# Minibinder substitutions against a Streptomyces nuclear transport factor 2 family protein

Target, a nuclear transport factor 2 family protein from Streptomyces: MTTDHEDKTAIADVLTRYSTAIDRRDWSLYRTCFTDDIQADFPTGAWKNLEDLASFMEEWHANLGLTVHHVNNIVITVDGDTATSRCYGNANIQTSREHPERVLNLHGFYDDTLVRTPDGWKISQRTAKVVSAVLEKSSELSLVSRP

Starting minibinder: MLSKKEIPKNPKEQLNALLDIADSIVKKGEVSEDENERAAAIFSAMGEDFDESLTDPKEVVKVILKAAQKLAPYMFN

The predicted pose of the binder on its target:
Amino acid sequence: MTTDHEDKTAIADVLTRYSTAIDRRDWSLYRTCFTDDIQADFPTGAWKNLEDLASFMEEWHANLGLTVHHVNNIVITVDGDTATSRCYGNANIQTSREHPERVLNLHGFYDDTLVRTPDGWKISQRTAKVVSAVLEKSSELSLVSRP
Amino acid sequence: MLSKKEIPKNPKEQLNALLDIADSIVKKGEVSEDENERAAAIFSAMGEDFDESLTDPKEVVKVILKAAQKLAPYMFN
Repeated sequence: MTTDHEDKTAIADVLTRYSTAIDRRDWSLYRTCFTDDIQADFPTGAWKNLEDLASFMEEWHANLGLTVHHVNNIVITVDGDTATSRCYGNANIQTSREHPERVLNLHGFYDDTLVRTPDGWKISQRTAKVVSAVLEKSSELSLVSRP
Repeated sequence: MLSKKEIPKNPKEQLNALLDIADSIVKKGEVSEDENERAAAIFSAMGEDFDESLTDPKEVVKVILKAAQKLAPYMFN
């Protein structure tokens, strides 16, 4: 039982690293979350390998303003060298650096399959689904700092 | 976006282009022919119909903001 607790802790670290990497625009850190052959299915599209996914994410975020992503309500099931997880994702996203008042509030979830690799646990399949998406009309919301 | 003349193809760029048009209309209190044509082109790229016969700036802004909300879900990654 290496320990179910140790595995769950390591997997949760991968899930939260995804958010940290995006908010920091650290695309090398982002790549550490996934297998090279990641199968990703997002509202914006589907990708069949890590380089296509990471390139899309880098380009997508290049001219956004500040983003803050949270991963929570994490449920993990480990079965030997594979695991599944579900977690909630929520995000505040400034859609334009030139217009920081344009903020999206997003809530959704990720369904993941993970595999143990020589470099640690990695996501091999991810489905992202949106539950709610609200574009703020107010100029009153601002992000305090960059993550 | 300052030098952008082409119609945006992805939901992120479409969203911001629509909001730019709405902001301009609100600031001016009127809809220019260029803004009307650009909004129509963006709606067409989204697969939506834009009523170019609308002349009331407030109604045009409402229609544009409603379309922008339809793009918001695509921002979840």

Binding was never measured; all structures and outcomes below were predicted by computer.

1. The predicted interaction between the target and the Tyr74 to Asp, Phe76 to Arg mutant suffered badly, and no reliable pose emerged. In the template, the starting design, Tyr74 lay against target Thr44, while Phe76 filled a pocket lined by target Pro43, Gly108, Tyr110, Ala128 and Val130. Putting charge into this largely nonpolar site was probably costly.

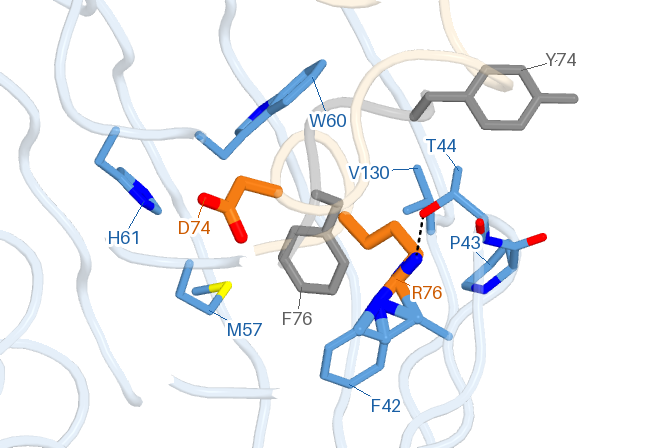
Phe76 to Arg and Tyr74 to Asp with target Pro43, Thr44, Trp60 and Val130; old side chains are gray, new ones orange and target residues blue. In every panel, a dashed line is a polar contact in that particular model; the text goes by what most predictions agree on, which may be fewer bonds.

2. With Leu19 to Lys, Ala68 to Glu and Tyr74 to Trp, modelled binding dropped sharply. The mutant could not be placed with confidence. Leu19 had rested on target Arg102 and Leu135, so lysine may have been repelled by the arginine, or tryptophan may have crowded target Thr44. Ala68 had only grazed target Leu135.

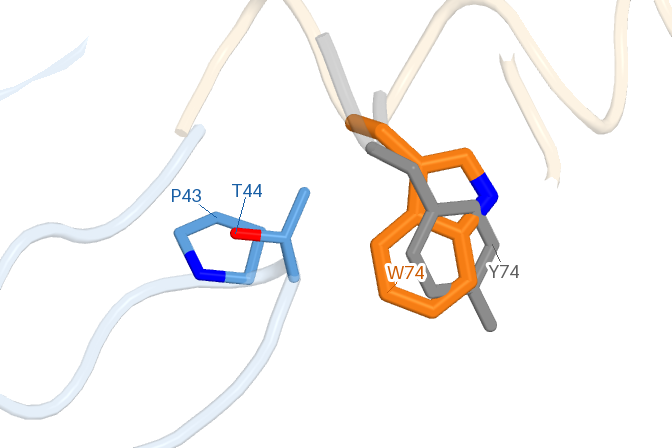
Tyr74 to Trp, overlaid on the template's pose, with target Pro43 and Thr44.

3. Leu15 to Tyr with Gln69 to Met appeared strongly detrimental to predicted binding. The pose shifted, and position 15 left target Thr95 for Trp60. Met69 touched target Ala133, but its side chain could not replace glutamine's hydrogen bond to the backbone of target Leu135. Binder Asn16 also lost its hydrogen bond to target Arg102.

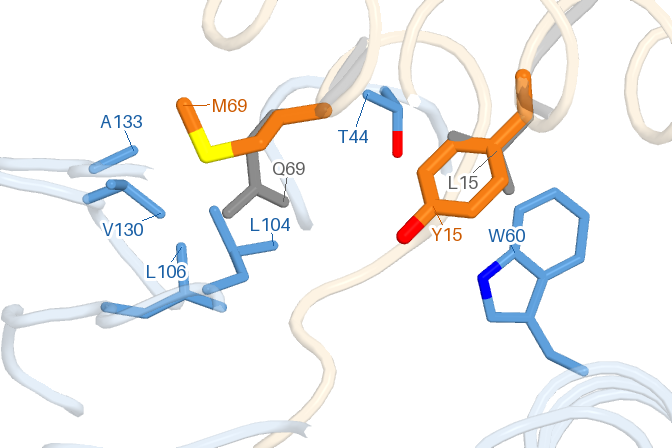
Gln69 to Met and Leu15 to Tyr, with the old binder overlaid on the new pose, and target Trp60, Leu104 and Ala133.

4. For the Asp20 to Ser, Met75 to Arg, Phe76 to Tyr mutant, the computed interaction suffered greatly. No dependable pose was found. Each substitution was a plausible cause: serine gave up a salt bridge to target Arg102, arginine put charge where methionine had met target Trp60 and Leu104, and tyrosine added a hydroxyl to the pocket-filling ring.

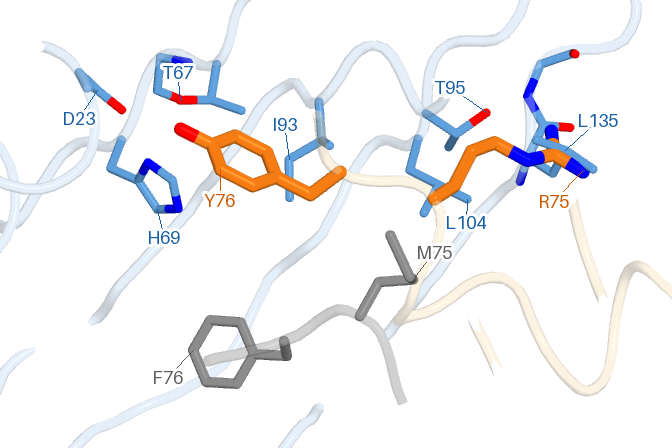
Phe76 to Tyr and Met75 to Arg, overlaid on the template's pose, with target His69, Ile93, Thr95 and Leu104.

5. Asn10 to Thr and Phe76 to Leu were tried; binding fell steeply in the model. Thr10 lacked asparagine's contact with target Trp60. Leu76 touched target Pro43, Leu106 and Val130 but no longer reached Gly108, Tyr110 or Ala128, suggesting that a smaller hydrophobic side chain underfilled the pocket.

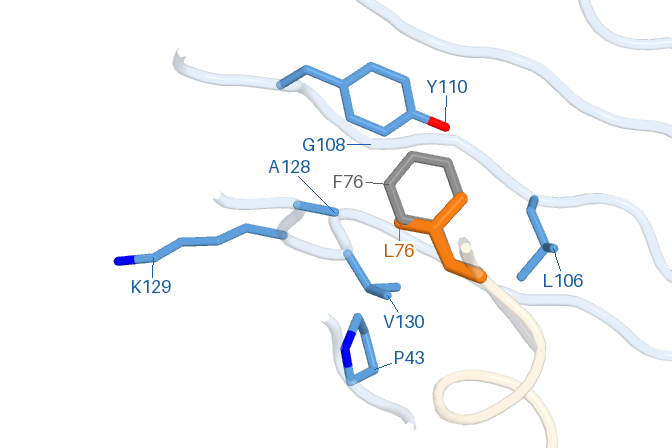
Phe76 to Leu with target Pro43, Leu106, Tyr110 and Val130.

6. Leu19 to Asp with Met75 to Phe appeared inconsequential for predicted binding. Phe75 kept methionine's contacts with target Trp60 and Leu104 and added Ile93 and Thr95. However, Asp19 lost touch with target Leu135, and binder Asn16 lost its hydrogen bond to target Arg102. Gains and losses may have cancelled, and the template was retained.

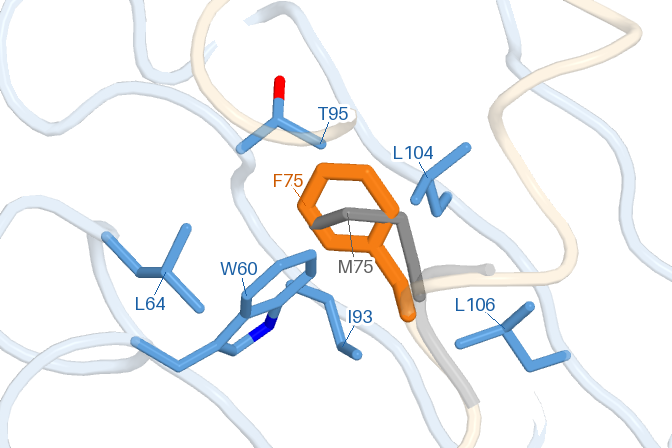
Met75 to Phe with target Trp60, Ile93, Thr95 and Leu104.

7. The modelled interaction of the Ala72 to Ile, Pro73 to Ile, Asn77 to Gln mutant suffered. Ile72 added target Leu104, whereas Ile73 lost target Ala133. At the binder's C-terminus, Gln77 kept asparagine's hydrogen bonds but exchanged target Phe42 for Trp60 and His61. The larger side chains may have seated this end less well.

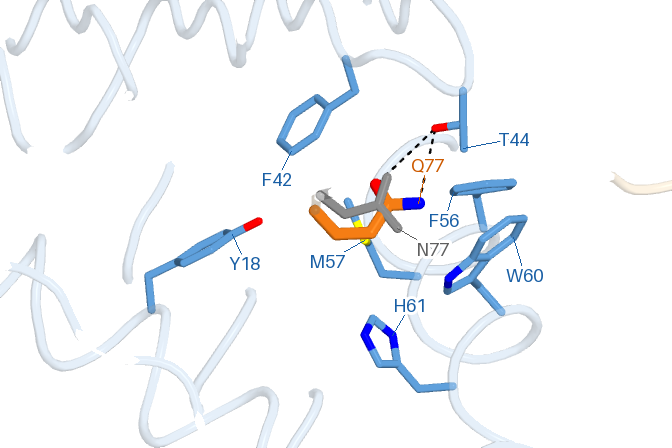
Asn77 to Gln with target Phe42, Thr44, Met57, Trp60 and His61.

8. With Ala17 to Gly and Asn36 to Leu, predicted binding held roughly steady. Neither position, in the binder's first and second helices respectively, made lasting contact with the target before or after, which probably explained the result. The template stayed.

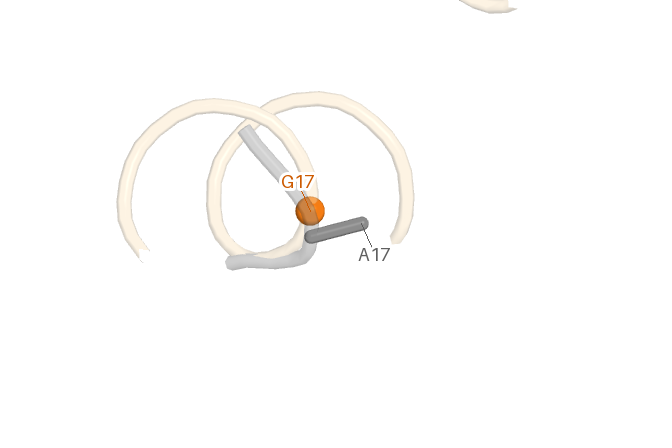
Ala17 to Gly, with no target residue near enough to be drawn.

9. Asp23 to Glu, Ser24 to Ala and Met75 to Phe together appeared beneficial to predicted binding. Phe75 extended from target Trp60 and Leu104 to Ile93, Thr95 and Leu106. Glu23, like aspartate, formed a salt bridge with target Arg102 while lying near the like-charged Glu101, and position 24 stayed off the interface. Fuller hydrophobic packing by the ring was a likely contributor, though it was never tested alone. This mutant became the template.

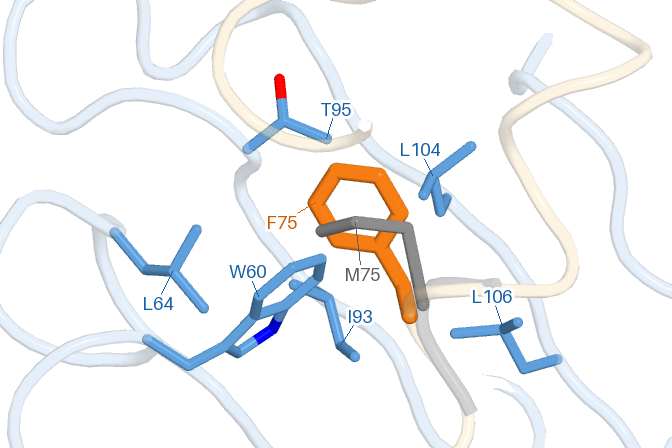
Met75 to Phe with target Trp60, Ile93, Thr95, Leu104 and Leu106.

10. The computed interaction of the Lys62 to Arg, Asn77 to His mutant benefited. His77 retained hydrogen bonds to target Thr44 and, through its own backbone, Tyr110, but lost the one to Tyr18. It added target Phe56 and Trp60 to the existing Phe42 and Met57 contacts, so a polar ring seemed to suit this aromatic cavity. Position 62 made no steady contact, while binder Val26 newly met target Val144. Both substitutions were carried into the new template.

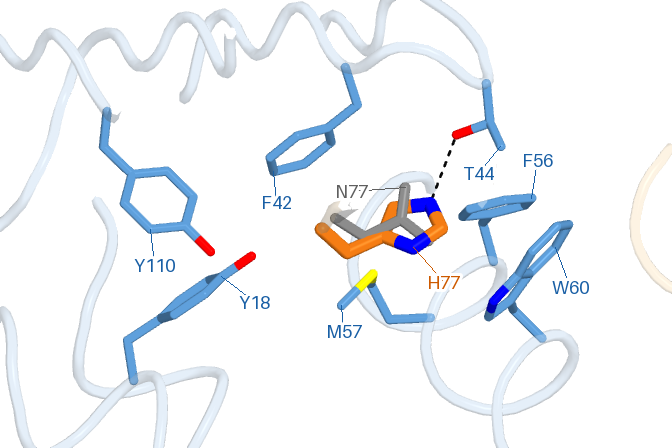
Asn77 to His with target Phe42, Thr44, Phe56, Met57, Trp60 and Tyr110.

11. Leu15 to Val and His77 to Arg were tried; modelled binding dropped markedly. The shorter Val15 no longer reached target Thr95. Arg77 regained the backbone hydrogen bond to target Tyr18 but lost Trp60, and its charge may have been unwelcome among the aromatic residues.

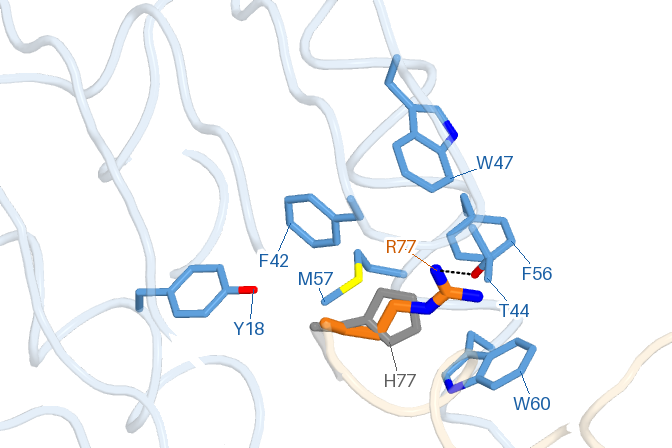
His77 to Arg with target Tyr18, Phe42, Phe56 and Trp60.

12. Ala68 to Glu with Pro73 to Leu appeared to matter little for predicted binding. Glu68 leaned on target Leu135 and hydrogen-bonded to Ser138. Leu73 kept target Val130 but lost Ala133, and binder Gln69 lost its hydrogen bonds to the backbone of target Ala133 and Leu135. The trade seemed even, and neither substitution was kept.

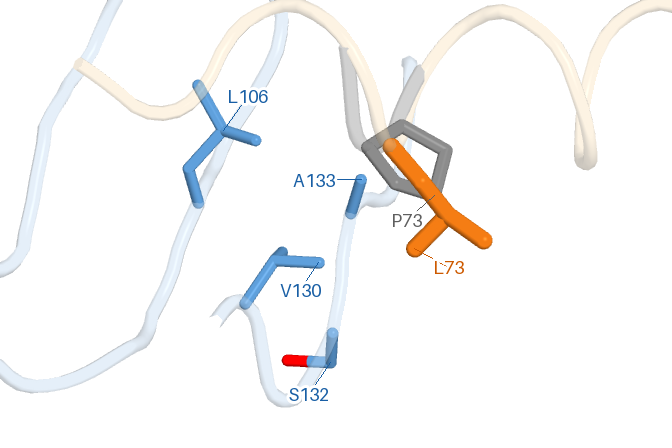
Pro73 to Leu with target Val130 and Ala133.

13. For the Leu19 to Asp, Tyr74 to Ile, His77 to Met mutant, the predicted interaction suffered severely. Asp19 gave up target Leu135 but formed salt bridges with Arg102 and Lys137. Ile74 swapped target Pro43 for Trp60, and Met77 kept histidine's nonpolar contacts without its hydrogen bond to target Thr44. Since Asp19 had been tolerated in mutant 6, the other substitutions were likelier causes.

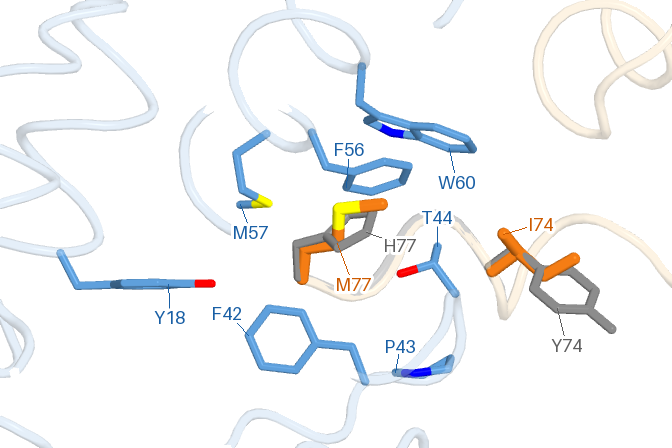
His77 to Met and Tyr74 to Ile with target Phe42, Pro43, Thr44 and Trp60.

14. With Glu23 to Phe and Tyr74 to Phe, computed binding fell sharply. The model found no convincing pose. Phe23 could not form a salt bridge with target Arg102, and Phe74 removed the hydroxyl from a ring that had rested on target Pro43 and Thr44. Either loss may have mattered.

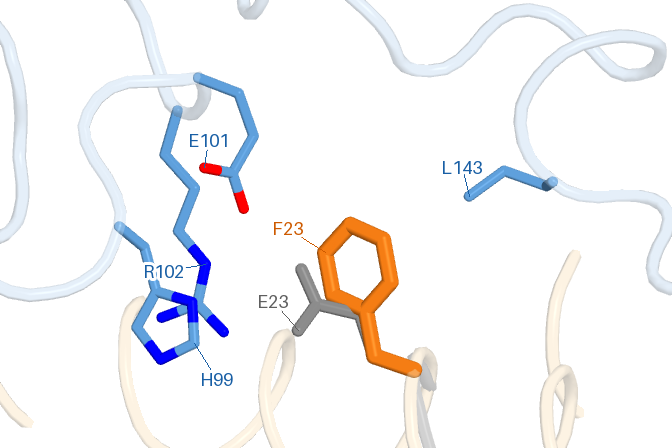
Glu23 to Phe, overlaid on the template's pose, with target His99, Glu101 and Arg102.

15. Lys12 to Leu with Phe76 to Asn appeared highly detrimental to predicted binding. Leu12 still touched target Trp60 and Leu64 but lacked lysine's hydrogen bonds to the backbone of target Glu59 and Trp60. Small, polar Asn76 contacted only target Val130, probably leaving much of the pocket empty.

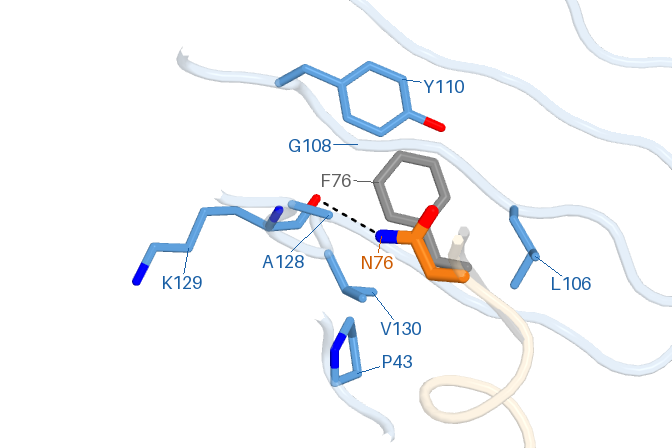
Phe76 to Asn with target Leu106, Tyr110, Ala128 and Val130.

16. The modelled interaction of the Leu19 to Met, Val61 to Phe, Phe75 to Tyr mutant suffered. Met19 kept leucine's partners, Phe61 newly brushed target Leu141, and Tyr75 added target Ile93 to phenylalanine's contacts. Apart from binder Val26 leaving target Val144, the contacts offered little explanation.

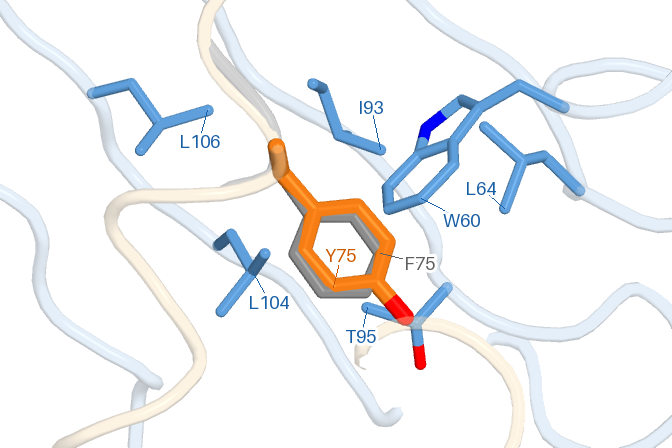
Phe75 to Tyr with target Trp60, Ile93, Thr95, Leu104 and Leu106.

The best design was mutant 10, carrying Asp23 to Glu, Ser24 to Ala, Lys62 to Arg, Met75 to Phe and Asn77 to His. It was predicted to bind far better than the start, with a confidently modelled interface.

Final sequence: MLSKKEIPKNPKEQLNALLDIAEAIVKKGEVSEDENERAAAIFSAMGEDFDESLTDPKEVVRVILKAAQKLAPYFFH

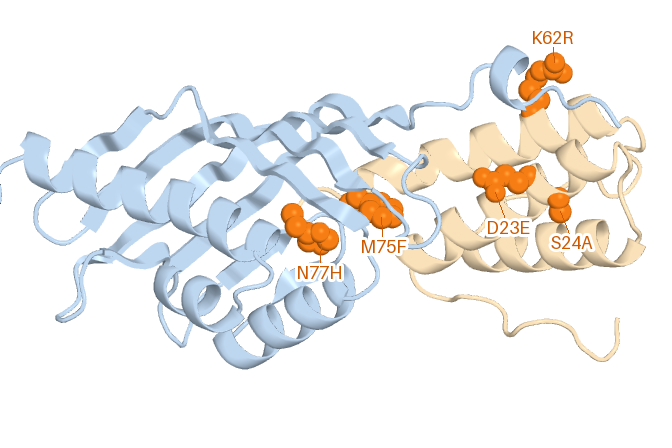
The final complex, with the target pale blue, the binder pale orange and side chains differing from the start as orange spheres.

The predictions favored a binder anchored by rings at its C-terminus: Phe76 in the pocket beside target Tyr110 and Val130, Phe75 against target Trp60 and Leu104, His77 hydrogen-bonded to target Thr44 amid aromatic residues, and Tyr74 on target Pro43 and Thr44. Along the binder's first helix, they favored Lys12 bonding to the target backbone, Leu15 and Asn16 against target Thr95, and acidic residues at 20 and 23 facing target Arg102.

The computed results argued against charge at binder positions 74 to 77, any replacement tried for Tyr74 or Phe76, and loss of the salt bridges to target Arg102. Because substitutions always came in groups, these preferences for individual positions remained inferences.